Biochemist: The surface this nanobody covers is a patch of strands and loops, rich in aromatic side chains, on a bacterial DUF1905 domain-containing protein.

The target sequence is MSYRFSAKIWQYKTAGGWYFVSVPERLSKEIRKCNKDLEQGWGRLKARVKTGSSEWDTAIWYDSKMVSYILPLNAPIRRKENLITGMRIVVEVRV

The starting nanobody is QVQLVESGGGSVQAGGSLRLSCAASGSISSISSMGWYRQAPGKQRELVAAIVMIFNLKYADFVKGRFTISRDNAKNTVYLQMNSLKPEDTAVYYCKAILFDGENFARQYTYWGQGTQVTVSS

The two are predicted to dock like this:
């Protein structure tokens, strides 16, 4: 299943923290409902992600307080795509 | 390359409290998640509480506010404060940690501690 959305980049604990986008709540509920049998421990789903000119393997994690999957953005991708905190990007997630 | 050592288990009367500790050593700068599981005789190992991806707290439904997970980054240690203990909390409690190779989130490494016994008597 492939899911496309727009989200803002945020950083957990500024300076040295990891960078994320959150999958919108409505879409996160759909992803979890349809893919619960593939979910690994602690809410992890393996995923292939595409944004801009980049496509890579990663994972998303369900956060029950946010009612959202969170997607980490690694440093190589952030450098290649010039991604910074607060920027809104279009992301495609394949589970 | 990561070792997890649990401590703080023991015997306590119902209604009592215990604080479990899990100290991580080795290549620990990339620990993303730490948590606690338990296993009673004849039962499957089950989640108790976890801190996932450095900030996301998870608790099993049976905890019902009685247990609190916390982390001391300076000591690379995760704690489980267990209050209002019941005989059904009797189990071996295991620490679990998850690491990644830097920011390669496609590949995770899982480590388990040896376990610490918690016994709650009526």
């Amino acid at each position: 299943m492939s899911y496309r959305f727009s989200a803002k980049i945020w950083q957990y604990k500024t300076a040295g923290g990891w960078y994320f986008v959150s999958v919108p709540e409505r879409l996160s509920k759909e992803i979890r409902k349809c893919n619960k049998d593939l979910e690994q421990g602690w809410g992890r789903l393996k995923a292939r992600v595409k944004t801009g000119s980049s496509e890579w393997d990663t994972a998303i994690w369900y956060d029950s307080k946010m009612v959202s999957y969170i997607l980490p953005l690694n440093a190589p991708i952030r450098r290649k795509e010039n991604l910074i905190t607060g920027m809104r990007i279009v992301v495609e997630v394949r589970v | 390359q990561v070792q997890l050592v649990e401590s703080g288990g023991g015997s306590v009367q119902a209604g009592g409290s215990l604080r479990l500790s899990c100290a991580a050593s080795g290549s620990i700068s990339s620990i993303s998640s730490m948590g606690w599981y338990r296993q009673a005789p004849g039962k499957q190992r089950e989640l108790v509480a976890a801190i996932v991806m450095i900030f996301n707290l998870k608790y099993a439904d049976f905890v019902k506010g009685r247990f609190t997970i916390s982390r001391d980054n300076a000591k690379n240690t995760v704690y489980l404060q267990m209050n209002s203990l019941k005989p059904e909390d009797t189990a071996v409690y295991y620490c679990k940690a998850i690491l990644f190779d830097g920011e390669n989130f496609a590949r995770q490494y899982t480590y388990w501690g040896q376990g610490t016994q918690v016994t709650v008597s009526s």

Structural biologist: Every structure and change in binding here comes from computation, not from the bench. Numbering runs sequentially along each chain, without an antibody scheme. Each mutant is built on the best design so far and compared with it.

Biochemist: Take E103D in CDR3. Glu103 rests against the target's Asn74 and hydrogen-bonds to the Ala75 backbone. Would the mutant bind better or worse?

Structural biologist: About the same, by prediction, so Glu103 stays. The shorter Asp trades the Ala75 bond for a backbone hydrogen bond with Asn74 and touches the target's Pro76, which may compensate.

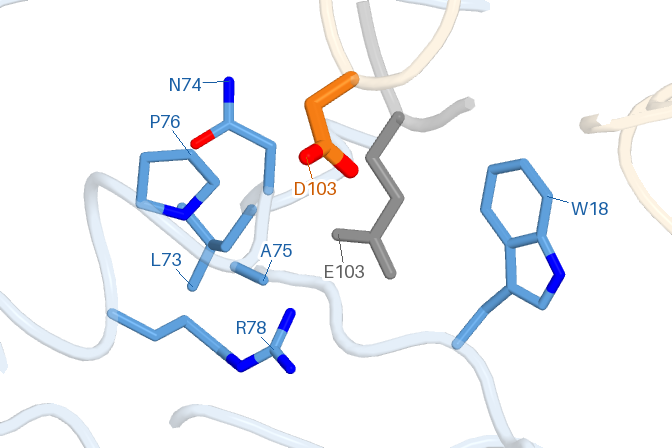
E103D near target Asn74, Ala75 and Pro76, with the old side chain gray, the new one orange and target residues blue. Each close-up shows one of several predicted models, with close polar atoms joined by dashes; the discussion ignores those that don't recur across predictions.

Biochemist: Ile98, also in CDR3, lies against the target's Trp42. Is I98V an improvement or a regression?

Structural biologist: Neither; it is predicted to perform on par, and isn't adopted. Val still reaches Trp42, so the extra carbon of Ile seems dispensable.

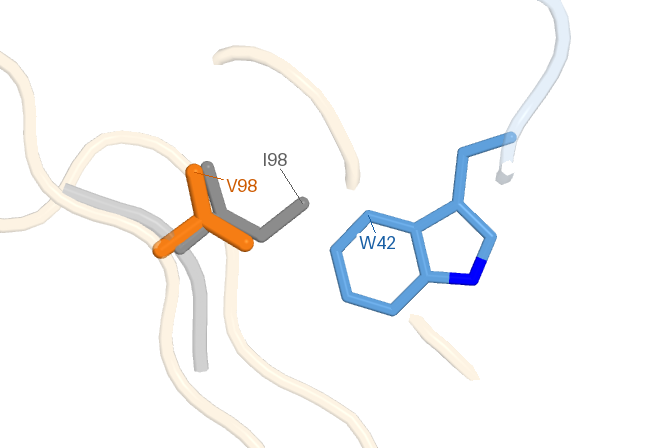
I98V beside target Trp42.

Biochemist: In CDR1, Ser32 touches the target's Trp18. Is binding preserved, improved or reduced after S32M?

Structural biologist: Reduced, in the prediction. Met also touches Trp18, but the binder's Met53 shifts from that ring to the target's Phe20, and its Lys58 loses a hydrogen bond to the target's Tyr62 backbone. The long side chain may unsettle neighbouring CDR2.

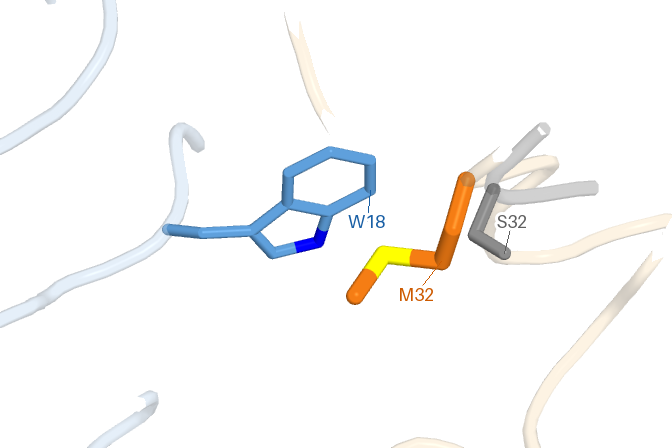
S32M beside target Trp18.

Biochemist: Ala50 in CDR2 sits against the target's Trp42. Would A50G bind better or worse?

Structural biologist: Neither, as modelled, and Ala stays. Gly makes no lasting contact, but several other binder residues surround Trp42, so one methyl group probably matters little.

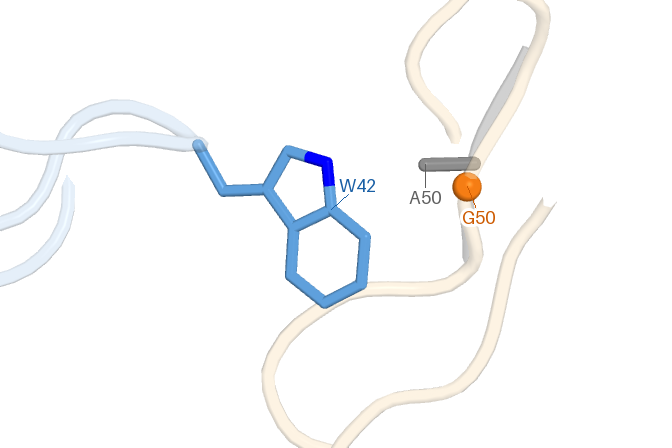
A50G beside target Trp42.

Biochemist: Phe105 in CDR3 nestles against the target's Trp18, Pro72 and Asn74, and its backbone hydrogen-bonds to Arg44. How does F105S fare?

Structural biologist: It is a large predicted regression. The mutant can't be placed on the target with confidence, so there are no new contacts to describe. A small polar Ser presumably cannot replace a ring that anchors the loop.

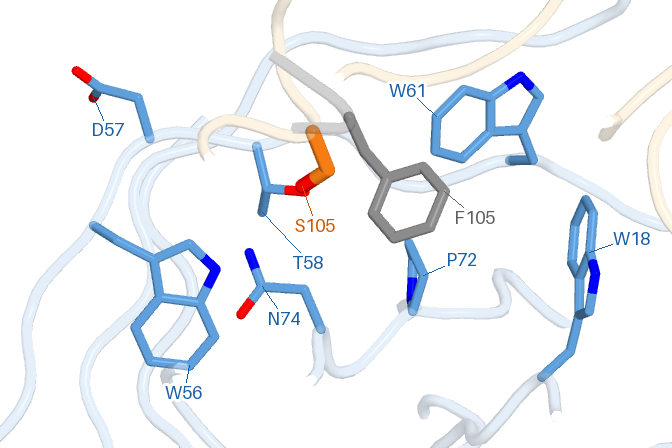
F105S with target residues including Trp18, Pro72 and Asn74.

Biochemist: Its neighbour Asn104 has no consistent contact with the target. What does N104D do to binding?

Structural biologist: Predicted binding improves, and this becomes the best design so far. Asp104 has no consistent contact either, so the contacts don't explain it. An effect on loop shape or overall charge is only a guess.

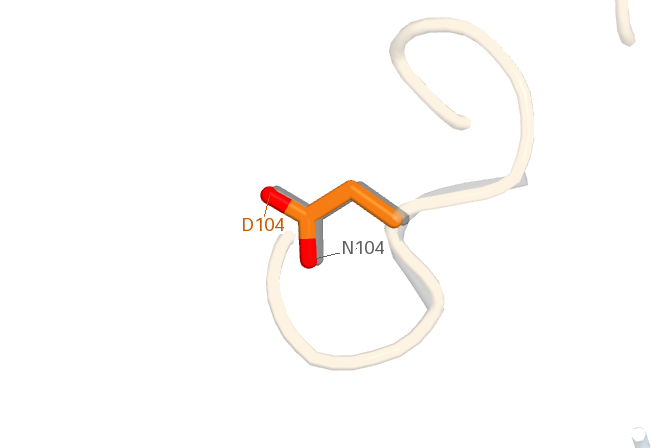
N104D, with no target residue near enough to be drawn.

Biochemist: With Asp104 in place, Glu103 touches the target's Asn74 and Ala75 and forms a salt bridge with Arg78, while Gln108 leans on the target's Arg44. Would E103D with Q108N bind better or worse?

Structural biologist: Far worse, the prediction says. Asp103 contacts Asn74 and Pro76 but lacks the salt bridge, and Asn108 only grazes Arg44. Both side chains are shorter, so lost reach is plausible. E103D was neutral earlier, but on a design without that bridge, so I can't assign the loss to either substitution.

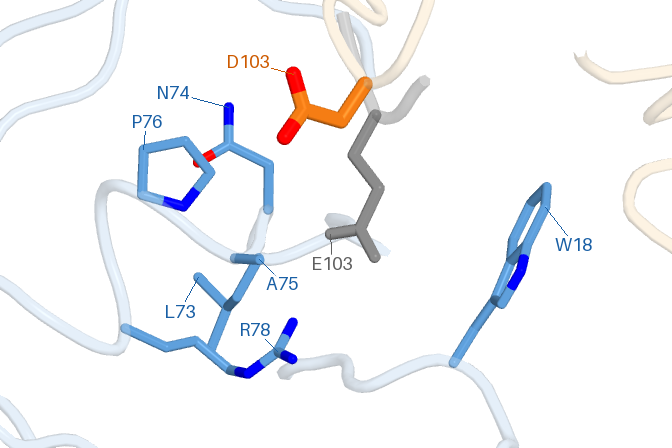
E103D near target Asn74, Ala75, Pro76 and Arg78.

Biochemist: Ile54 in CDR2 lies against the target's Tyr12 and Trp18. Is I54W an improvement or a regression?

Structural biologist: A predicted regression. Trp meets the same rings, but the binder's Ser32 and Met53 both lose Trp18, and Glu103 loses its salt bridge. In these surroundings the larger ring seems to displace its neighbours.

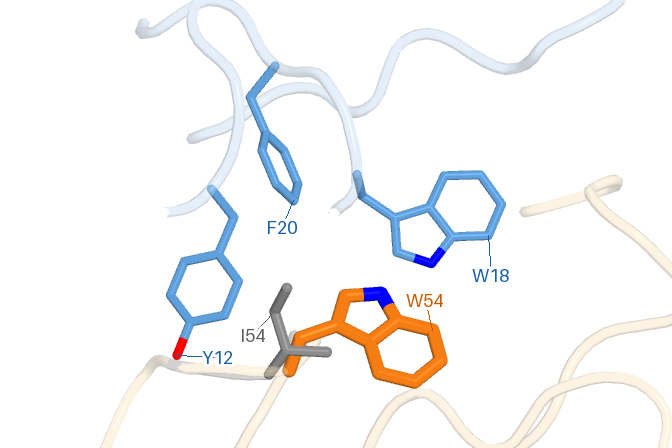
I54W with target Tyr12, Trp18 and Phe20.

Biochemist: Ser33 in CDR1 contacts the target's Trp42. Is binding preserved after S33G?

Structural biologist: It is predicted to be reduced. Gly hardly reaches Trp42, and CDR2 rearranges: Ile54 leaves the target's Trp18 for Trp10 and Phe20, while Phe55 loses the target's Phe20 and Ile70. Ser may help hold these loops in position.

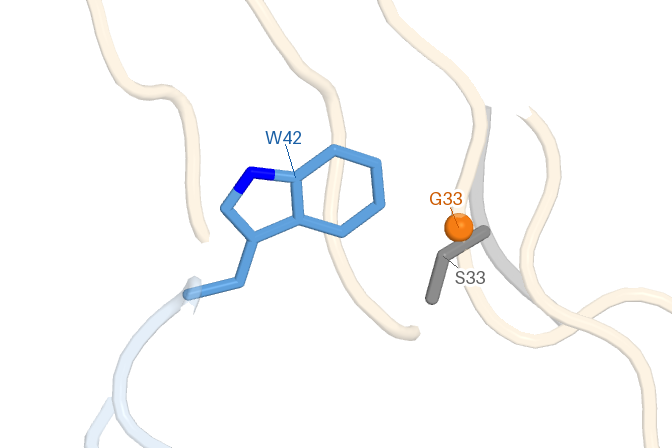
S33G beside target Trp42.

Biochemist: Lys96, at the base of CDR3, also lies against the target's Trp42. Would K96F bind better or worse?

Structural biologist: Worse, as computed. Phe makes no stable contact, and the binder's Ser33 loses Trp42 too. A flexible Lys can lay its carbon chain along a ring, which a rigid Phe may be unable to do from here.

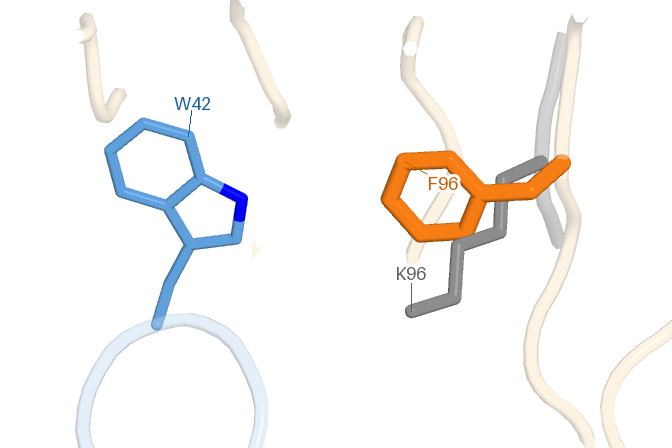
K96F beside target Trp42.

Biochemist: Phe55 in CDR2 sits among the target's Trp10, Tyr12, Phe20 and Ile70. Is F55I an improvement or a regression?

Structural biologist: It is predicted to be on par, and Phe stays. Ile keeps all but Phe20, suggesting that this patch needs hydrophobic bulk more than an aromatic ring.

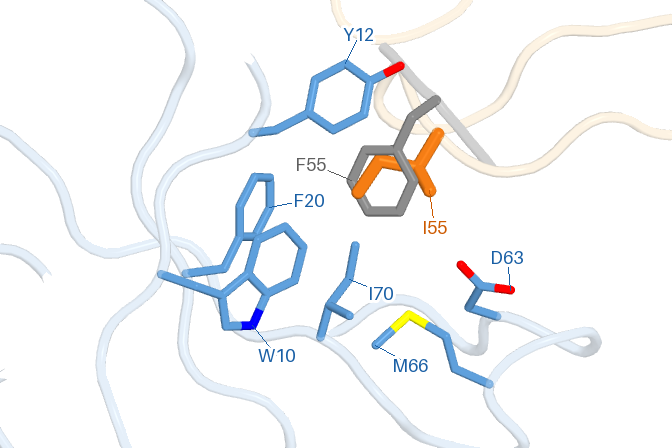
F55I with target Trp10, Tyr12, Phe20 and Ile70.

Biochemist: Now S32P with I54L. Ser32 touches the target's Trp18, and Ile54 its Tyr12 and Trp18. What happens to binding?

Structural biologist: It improves in the prediction, and both substitutions enter the best design so far. Pro32 keeps Trp18, while Leu54 contacts Tyr12 and Phe20. In CDR3, Gly102 gains a backbone hydrogen bond with the target's Ala75, and Glu103 a salt bridge with Arg79, although the binder's Phe55 loses some packing. Pro may stiffen CDR1, but this mutant can't separate the substitutions.

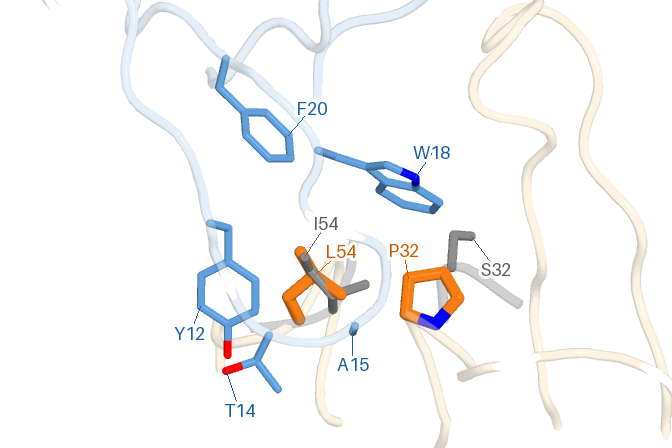
S32P and I54L with target Tyr12, Trp18 and Phe20.

Biochemist: In that design, Phe100 in CDR3 touches the target's Trp18 and Trp61, and Phe105 its Trp18, Pro72, Leu73 and Asn74. Would F100R with F105Y bind better or worse?

Structural biologist: Much worse, by prediction. Arg100 keeps only Trp18, Tyr105 loses Leu73, and the binder's recently gained bonds to Ala75 and Arg79 disappear. A charge or a hydroxyl could be costly on this largely nonpolar surface, and either might be responsible.

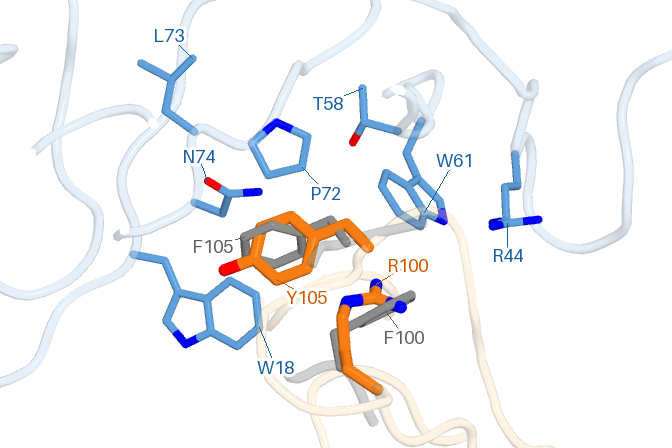
F100R and F105Y with target residues including Trp18, Trp61, Pro72 and Asn74.

Biochemist: And F100V alone, at that same contact with the target's Trp18 and Trp61? Improvement or regression?

Structural biologist: Neither, as modelled, so Phe100 remains. Val has no persistent contact, but the binder's Val52 picks up Trp61 and Leu54 picks up Trp18, perhaps compensating. Simply losing this ring is therefore unlikely to explain the previous mutant.

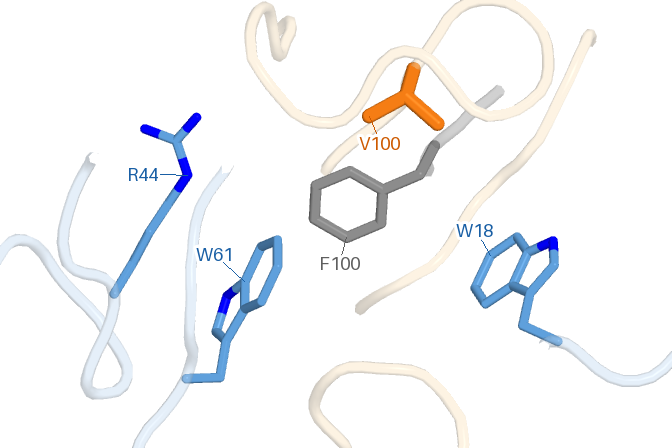
F100V with target Trp18, Arg44 and Trp61.

Biochemist: Ala106 in CDR3 hydrogen-bonds through its backbone to the target's Arg44. Is binding preserved, improved or reduced with A106W?

Structural biologist: Reduced, according to the prediction. Trp keeps that bond and adds contacts with the target's Lys46, Asp57 and Thr58, but the binder's Gly102 and Glu103 lose Ala75 and Pro76 respectively. Bulk against this polar stretch may push the loop out of place.

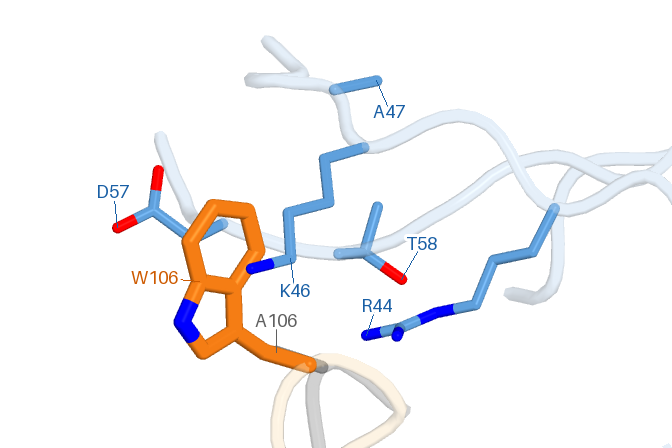
A106W with target Arg44, Lys46, Asp57 and Thr58.

Biochemist: Gly35, at the end of CDR1, only brushes the target's Trp42. Would G35W bind better or worse?

Structural biologist: It is predicted to bind far worse. The new ring reaches Trp42, but the binder's Ser33 and framework Tyr37 lose it, including Tyr37's hydrogen bond. Gly probably leaves the space that the target's ring needs.

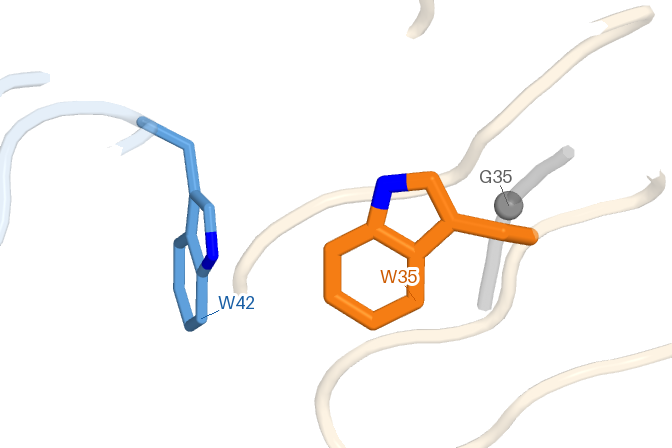
G35W beside target Trp42.

Biochemist: Leu54 currently contacts the target's Tyr12 and Phe20. Is L54W an improvement or a regression?

Structural biologist: A predicted improvement, and it becomes the best design so far. Trp54 lies against Tyr12 and Trp18. The binder's Val52 gains the target's Trp61, Phe55 regains Phe20, and Lys58 bonds to the Tyr62 backbone, although Gly102 loses its bond to Ala75. This mutant differs from the unfavorable I54W mutant only in having Pro32, so I infer that Pro helps the loops accommodate the large ring.

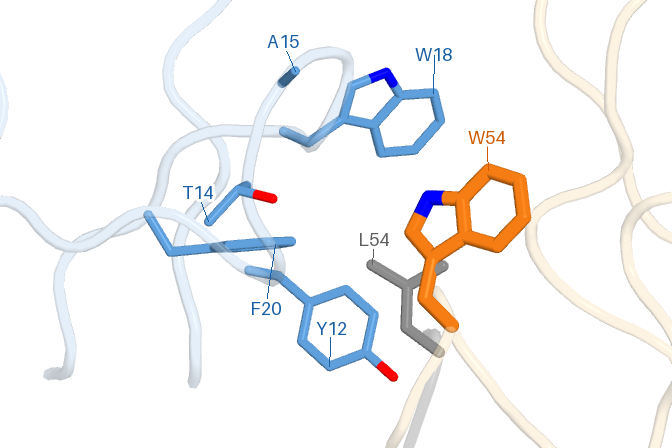
L54W with target Tyr12, Trp18 and Phe20.

Biochemist: On either side of it, Met53 touches the target's Trp18, Trp61 and Pro72, and Phe55 its Trp10, Tyr12, Phe20 and Ile70. What do M53F and F55V together do to binding?

Structural biologist: They reduce it, as computed. Phe53 spreads across the target's Tyr12, Trp18, Phe20, Trp61 and Ile70, but Val55 keeps only Tyr12. The binder's Trp54 loses Tyr12, and Asn56 loses its hydrogen bond to the target's Tyr62 backbone. Phe53 may crowd the loop, or Val55 may be too small.

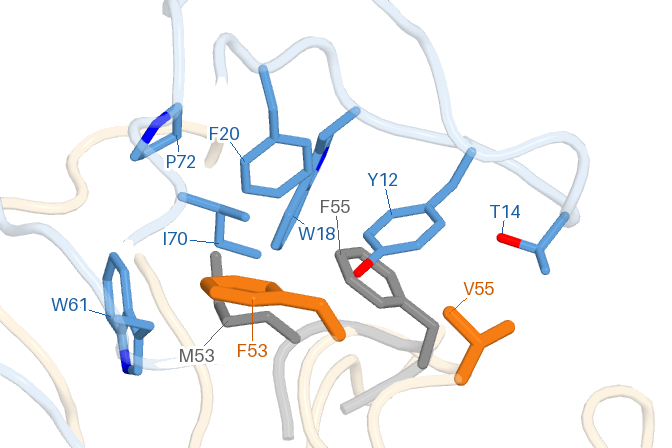
M53F and F55V with target residues including Tyr12, Trp18, Phe20, Trp61 and Ile70.

Biochemist: Which design comes out best overall?

Structural biologist: The one with Pro32, Trp54 and Asp104. It is predicted to bind far better than the starting nanobody, with a confidently modelled interface.

Its sequence is QVQLVESGGGSVQAGGSLRLSCAASGSISSIPSMGWYRQAPGKQRELVAAIVMWFNLKYADFVKGRFTISRDNAKNTVYLQMNSLKPEDTAVYYCKAILFDGEDFARQYTYWGQGTQVTVSS

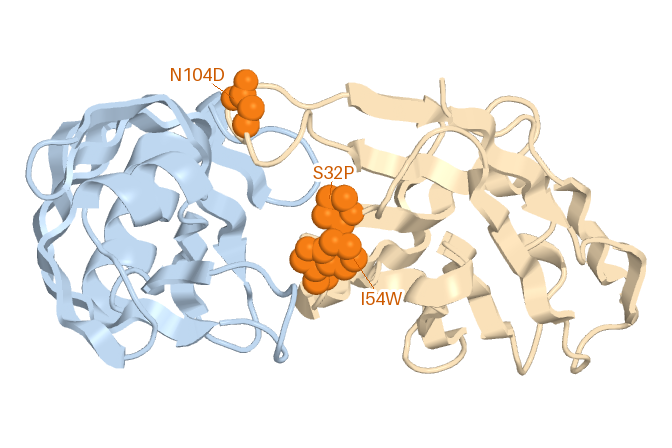
The whole final complex, with the target pale blue, the binder pale orange and side chains that differ from the start as orange spheres.

Biochemist: So what does this target want from a binder?

Structural biologist: The predictions favor a close fit around its aromatic residues. The target's Trp42 is cradled by the binder's Ser33, Tyr37 and Lys96, with Gly35 leaving room, while positions 50 and 98 tolerate slightly smaller residues. The target's Trp10, Tyr12, Trp18 and Phe20 suit a hydrophobic CDR2: Met53, Trp54 when accompanied by Pro32, and a sizeable nonpolar residue at 55, where Ile matched Phe.

In CDR3 they favor Phe105 against the target's Trp18 and Pro72, a small residue at 106, and Asp104 for reasons that remain unclear. Glu103 and Gln108, which reach the target's Arg78 and Arg44, should not be shortened together. Position 100 accepts Val as well as Phe.

They disfavor Trp at 35 or 106, Met at 32, Gly at 33, Phe at 96 and Ser at 105, as well as Arg100 with Tyr105 and Phe53 with Val55. A larger side chain that adds contacts of its own often costs its neighbours theirs.